# Varying a minibinder against a Chloroflexia alkaline-shock protein

The target was an alkaline-shock protein from Chloroflexia, or possibly one domain of it. The site lay mainly along two helices, where a hydrophobic surface was bordered by polar side chains and an N-terminal loop.

Target sequence: MTQAAGSVSVAPHVLNNLIALAVREVPGIARLGTSPRARSRLRGDGIALAIGADGVNADCYLVALPDTNLVDLGIAVQATVAAVIRELAGMVVREVNVYIQDVEAANA

Starting minibinder, 85 residues: MSAEERRREIEEILREAQEIARRAAEEARRRAGGDGSIEETTAMSILAQLIYIAILKRALSDPSSFDEETLDAGVRLARAKFGIQ

Here is the predicted structure of the unmutated complex.
Amino acid sequence: MTQAAGSVSVAPHVLNNLIALAVREVPGIARLGTSPRARSRLRGDGIALAIGADGVNADCYLVALPDTNLVDLGIAVQATVAAVIRELAGMVVREVNVYIQDVEAANA
Amino acid sequence: MSAEERRREIEEILREAQEIARRAAEEARRRAGGDGSIEETTAMSILAQLIYIAILKRALSDPSSFDEETLDAGVRLARAKFGIQ
């Protein structure tokens, strides 16, 4: 596991939680989705992190609000997650993948 | 620390952080190249500032979204990012 390069380090589950919180604040997000591979009940079930020697992979599963530009949403989420990983944890970002699993009904 | 003390702490951090982020964004725009581009590391830093501000606002409006460890880490990291005591 690569130690964070910076003056601050956080436990992996805390990083997961912070990413989930940040993603929920992106305009166009209705809620986090569910990773198809997640059996554990980590906080931020819609964010799956793989931390390796060469960087962090993040898979982000989302449900979008109606009338949302999904391409712009995906770009915004990628940027948000990358910023948290780089600026918060001081880690190298390898990949950020965004999966929009559903779009919420107009009147939910 | 009591919930009231934590809330007051977050409000103070937010006030300072929002001003710092506003000034950083203005400075970045003023220094942007003739095509309006902002240097990538500067843009990433400003985005991170805005993310911390959003997280802290959520902590005030919906504290039940946070466990104590995550809240403590978020406050500590925001102070470091903004250079607040």

The binder faced this site with helices 2 and 3. All structures and binding outcomes here were computed, and none was measured. Each variant carried one change and was compared with the incumbent, the best design up to that point.

## 1. E69->I

In binder helix 3, E69 hydrogen-bonded to target H13 and rested against V14. The E69->I change decreased predicted affinity, and the starting design remained the incumbent. The variant could not be placed reliably on the target, perhaps because isoleucine cannot form that hydrogen bond.

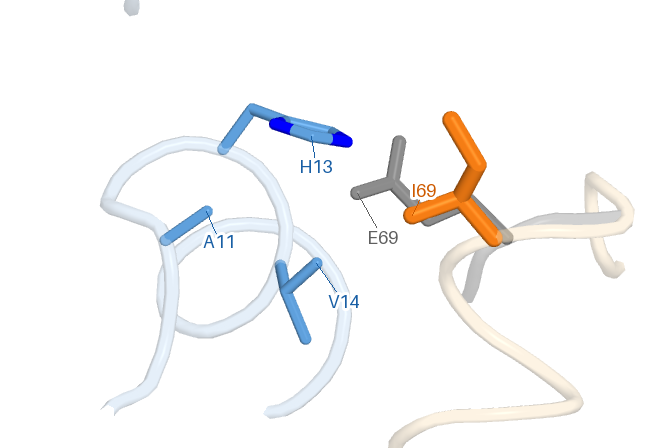
E69->I, with the old side chain in gray, the new one in orange, and target A11, H13 and V14 in blue. In every panel, a dashed line is a polar contact in that particular model; the text counts only contacts that most of the models share.

## 2. D67->K

D67->K reversed the charge of a binder loop residue that only grazed target N17. The short version: likely much worse binding, and the change was dropped. No dependable binding mode emerged. So light a contact hardly explained the loss, but aspartate just ahead of a helix often stabilizes its first turn, and may have done so here.

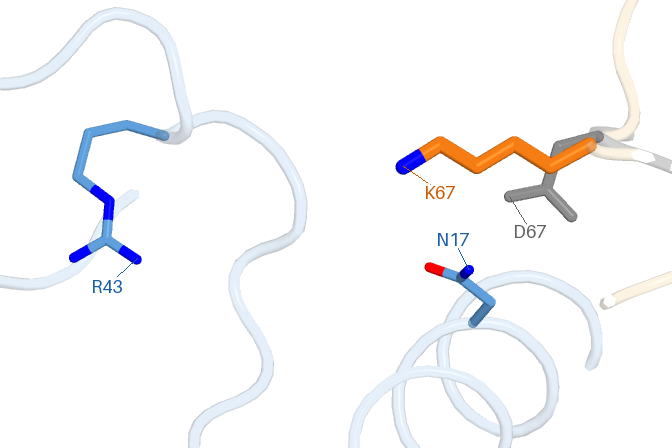
D67->K, shown with target N17 and R43.

## 3. G74->V

G74->V added a side chain in binder helix 3, where glycine scarcely reached target L18. The variant's engagement with the target likely intensified greatly, and it became the incumbent. V74 packed against L18, and binder I55 gained contact with target L21. The branched, nonpolar side chain probably filled a gap and buried more of the target's hydrophobic surface.

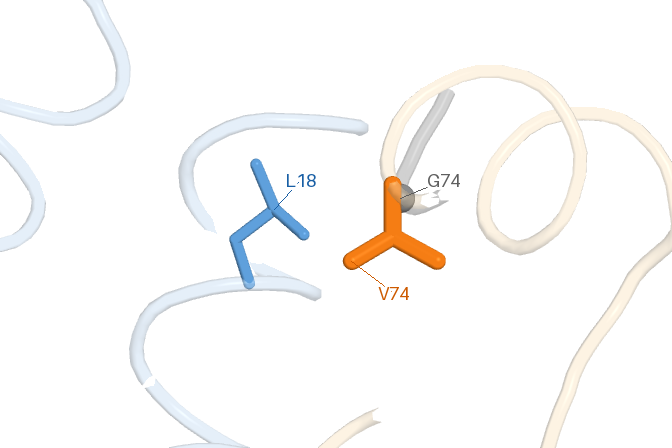
G74->V beside target L18.

## 4. D67->I

Binder D67, still just brushing target N17, was modified through D67->I. Predicted affinity fell sharply, so aspartate stayed. The modelled placement was again uncertain. That both a positive and a hydrophobic replacement fared badly suggested that the aspartate itself mattered, possibly by shaping the loop.

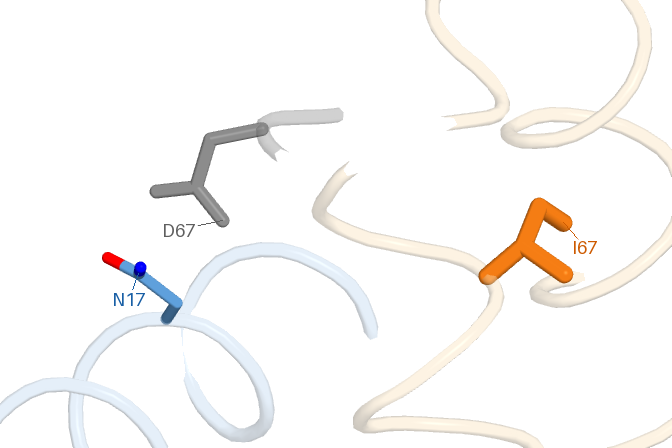
D67->I, overlaid on the earlier design's pose, near target N17.

## 5. T41->E

T41, in binder helix 2, had no consistent contact with the target. The T41->E change did not appreciably alter predicted affinity and was not kept. E41 formed a salt bridge with target R86 but also sat near the negative E87, so attraction and repulsion may have cancelled.

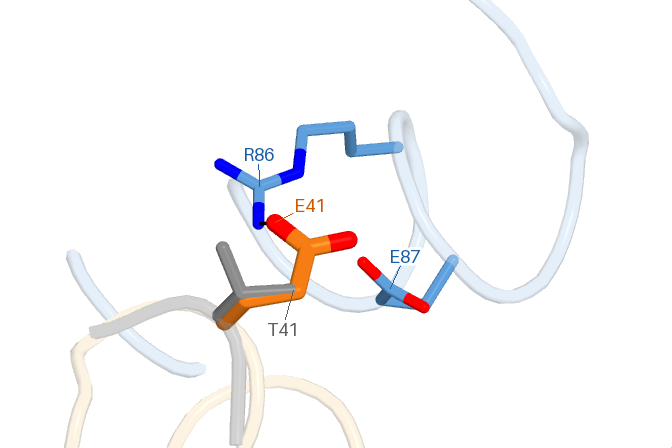
T41->E with target R86 and E87.

## 6. R58->K

R58->K preserved the charge of a binder helix 2 residue that formed a salt bridge with target E25. In short, binding was likely worse, and arginine stayed. K58 only skimmed target L21 and E25, while binder I55 lost its packing against A22. Lysine probably lacked the reach and the broad hydrogen-bonding tip that let arginine hold the glutamate.

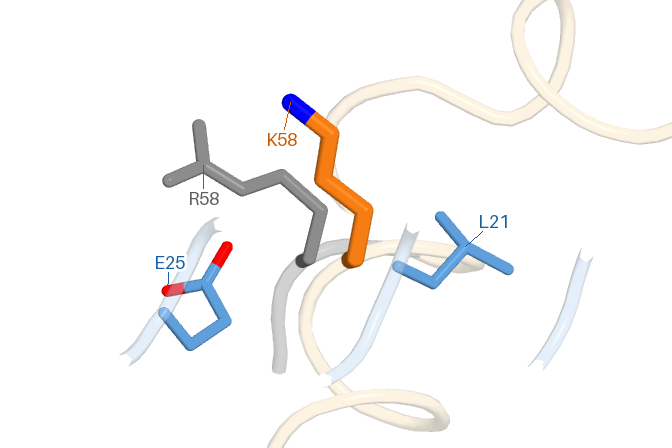
R58->K with target L21 and E25.

## 7. I51->V

I51->V shortened a binder helix 2 side chain that lay against target T80 and V84. Engagement with the target likely faded considerably, and the incumbent stood. V51 touched target A22 instead. Although only one carbon smaller, valine seemed too short to maintain the packing on the helix bearing T80 and V84.

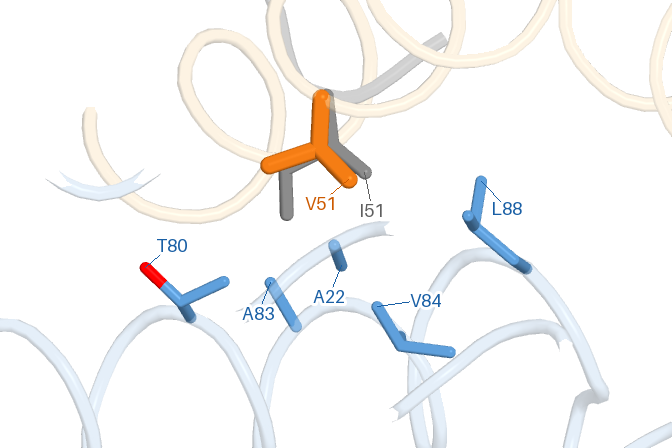
I51->V among target A22, T80, A83, V84 and L88.

## 8. K81->L

Binder K81, in helix 3, had begun with a salt bridge to target E87 but met it only lightly in the incumbent. Through K81->L, predicted affinity fell steeply, and the change was discarded. L81 packed against target L88. Elsewhere, binder I51 and L77 gained contacts with target A22 and V10, respectively, and binder D67 formed a salt bridge with target R43. These gains did not explain the result, though losing a positive charge near E87 may have contributed.

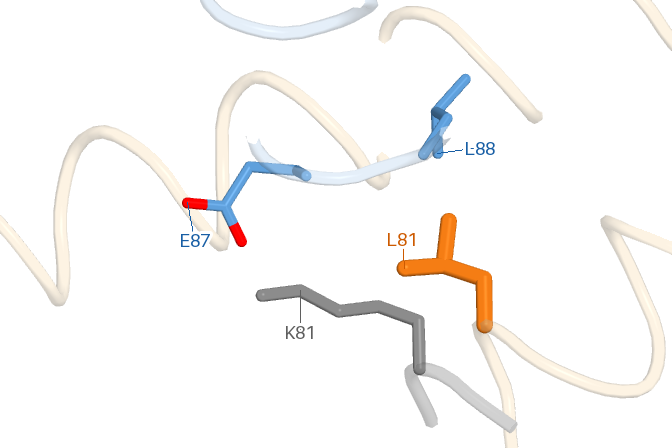
K81->L beside target E87 and L88.

## 9. I55->R

I55, in binder helix 2, nestled against target L21 and A22. The I55->R change greatly decreased predicted affinity, leaving the incumbent in place. No reliable complex was obtained, probably because a long, charged side chain could not be accommodated on this nonpolar patch.

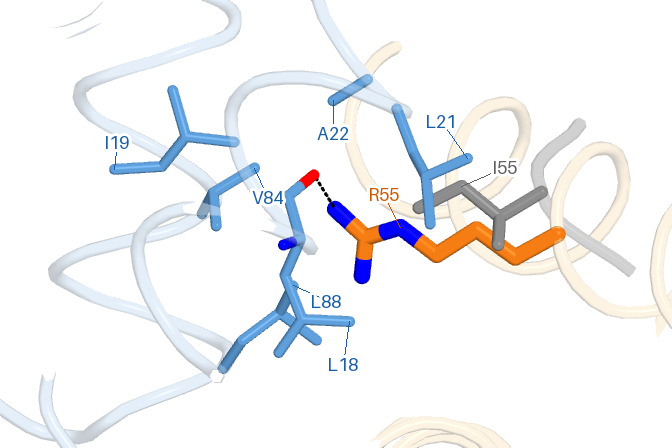
I55->R among target L18, I19, L21, A22, V84 and L88.

## 10. R76->S

R76->S trimmed a binder helix 3 residue that had no lasting target contact. The short version: likely no change in binding, so arginine was retained. Serine found no regular partner either, suggesting that the position contributed little in this design.

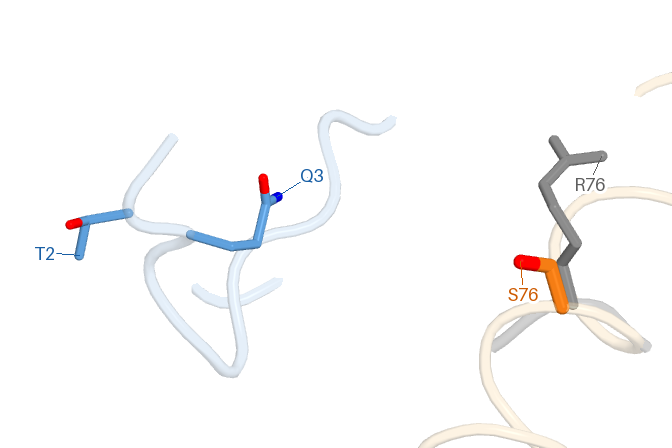
R76->S, shown with target T2 and Q3.

## 11. R58->P

R58->P replaced the binder arginine that paired with target E25. The variant's engagement likely faded severely, and it was set aside. Its position on the target was unresolved. Proline cannot make the salt bridge and, lacking a backbone amide hydrogen, may also have distorted helix 2. That would fit a heavier loss than lysine caused.

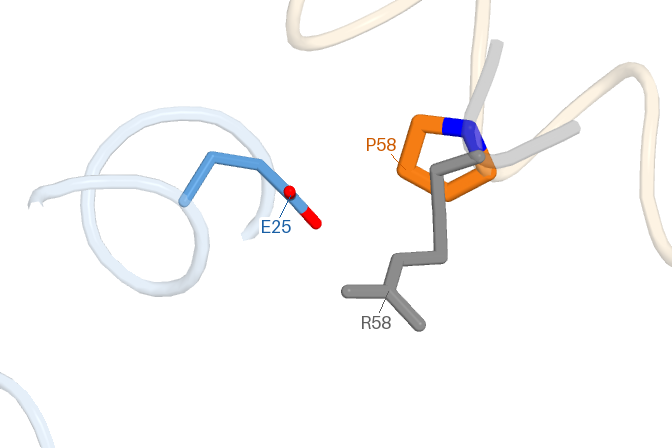
R58->P beside target E25.

## 12. I55->E

Through I55->E, the binder received a negative charge where isoleucine had contacted target L21 and A22. Predicted affinity fell a long way, and isoleucine stayed. The variant had no convincing bound arrangement. With both charges faring badly here, the likely cause was the cost of burying a charged group among hydrophobic residues.

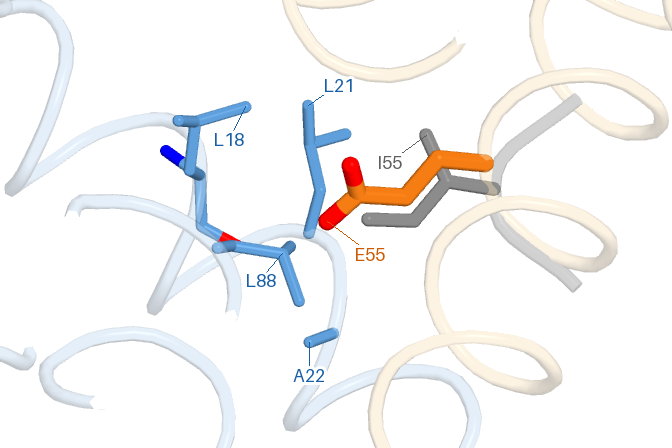
I55->E among target L18, L21, A22 and L88.

## 13. V74->T

Binder V74 sat against target L18. The V74->T change, which swapped a methyl group for a hydroxyl, markedly decreased predicted affinity and was rejected. T74 made only glancing contact with L18. Because threonine and valine are similar in shape, the position appeared to need nonpolar character as well as bulk.

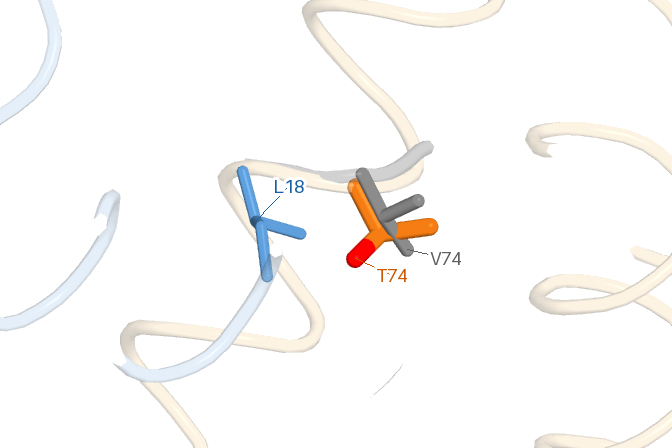
V74->T beside target L18.

## 14. L77->I

L77->I moved the branch point of a binder helix 3 side chain that loosely touched target V10, L18 and L88. In brief, binding was likely better, and this variant, still carrying V74, became the incumbent. I77 packed against target V8 and L88.

Other binder residues adjusted as well. I51 gained target A22, K81 gained L88, and R76 hydrogen-bonded to the backbone of target S9. Meanwhile binder I55, E69 and T70 lost their packing on target A22, V14 and N17, respectively. Isoleucine may have fitted better between the target's loop and helix, reseating the binder a little.

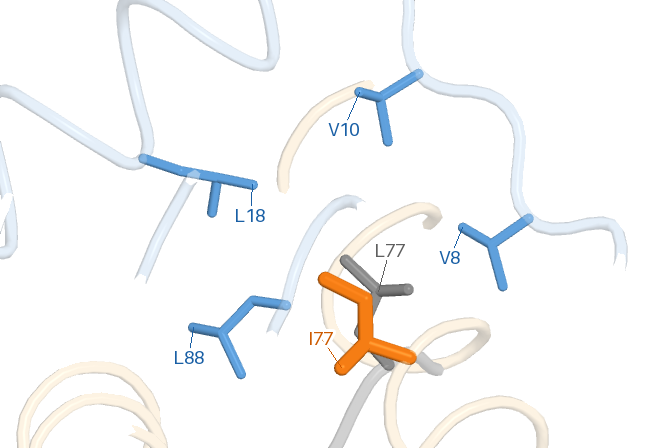
L77->I among target V8, V10, L18 and L88.

## 15. R76->Y

R76->Y replaced the binder arginine that now bonded to the backbone of target S9. Engagement likely remained steady, and the incumbent was kept. Y76 leaned on target V8, so aromatic packing may have roughly repaid the lost hydrogen bond.

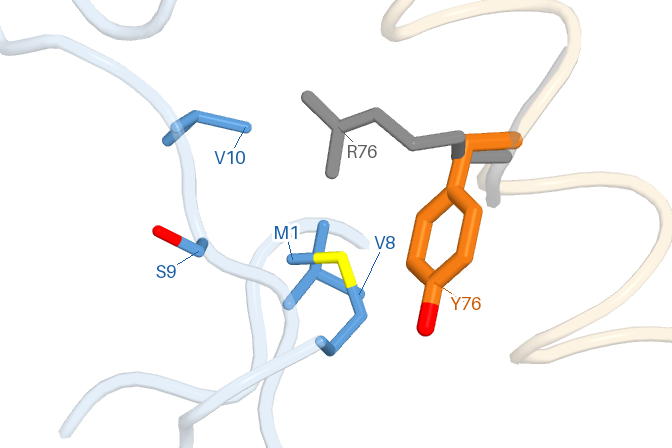
R76->Y with target M1, V8, S9 and V10.

## 16. T70->V

Binder T70, which hydrogen-bonded to target N17 from helix 3, was modified through T70->V. Predicted affinity held steady, and the change was not carried forward. V70 packed against target V14 and N17, and binder E69 regained V14. Added packing apparently offset the missing hydroxyl.

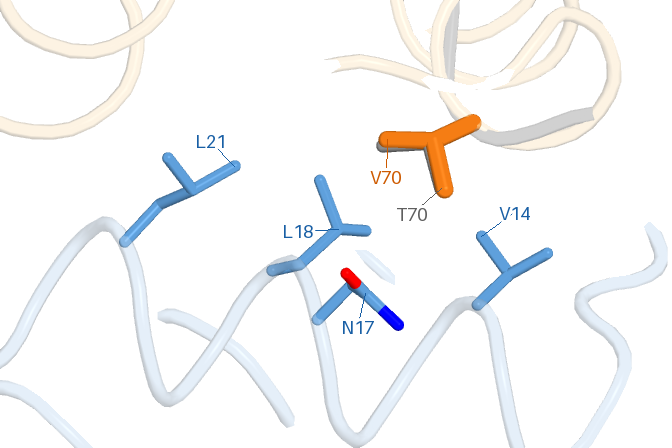
T70->V with target V14, N17, L18 and L21.

## 17. E39->D

E39 lay in a binder loop without persistent target contact. The E39->D change left predicted affinity essentially unaltered and was not adopted. D39 also stayed clear of the target, so shortening the side chain while keeping its charge probably disturbed little.

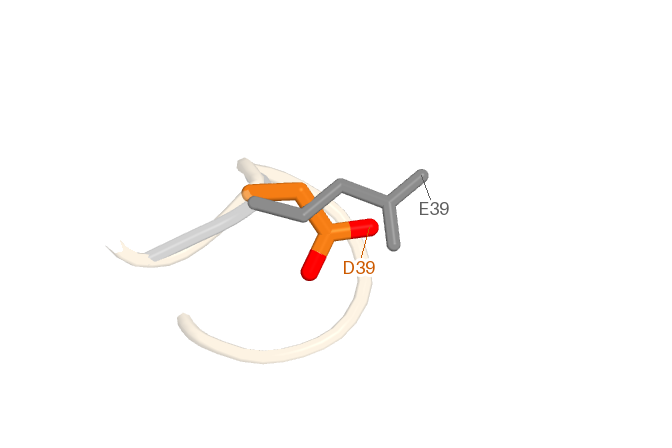
E39->D, with no target residue near enough to be drawn.

## The resulting design

The best design overall combined G74->V and L77->I and was predicted to bind far better than the start, in a confidently modelled complex.

Final sequence: MSAEERRREIEEILREAQEIARRAAEEARRRAGGDGSIEETTAMSILAQLIYIAILKRALSDPSSFDEETLDAVVRIARAKFGIQ

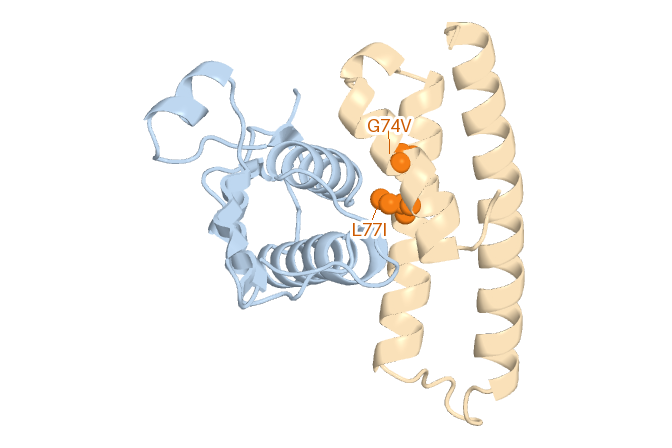
The final complex, with the target in pale blue, the binder in pale orange, and the side chains that differ from the start as orange spheres.

## What this target wants from a binder

The predictions favored a closely fitted hydrophobic core. On binder helix 2, this meant isoleucine at 51 and 55, which finally covered target A22, T80 and L21. On helix 3, it meant valine at 74, facing target L18, although that contact was not prominent in the final model, and isoleucine at 77, reaching V8 and L88. Binder M44, L47, A48, Y52, A54, F66 and F82 added packing but were never varied.

Around that core, the predictions favored binder R58 paired with target E25, E69 beside target H13, and the retention of binder D67 and K81. Binder positions 39, 41, 70 and 76 tolerated the replacements tried, without clear gain.

They disfavored charge at binder position 55, a shorter side chain at 51, glycine or threonine at 74, and lysine or proline at 58. Hydrophobic replacements at 67, 69 and 81, and lysine at 67, also lowered expected binding, so nonpolar bulk appeared to help only where it fitted the target's own nonpolar surface.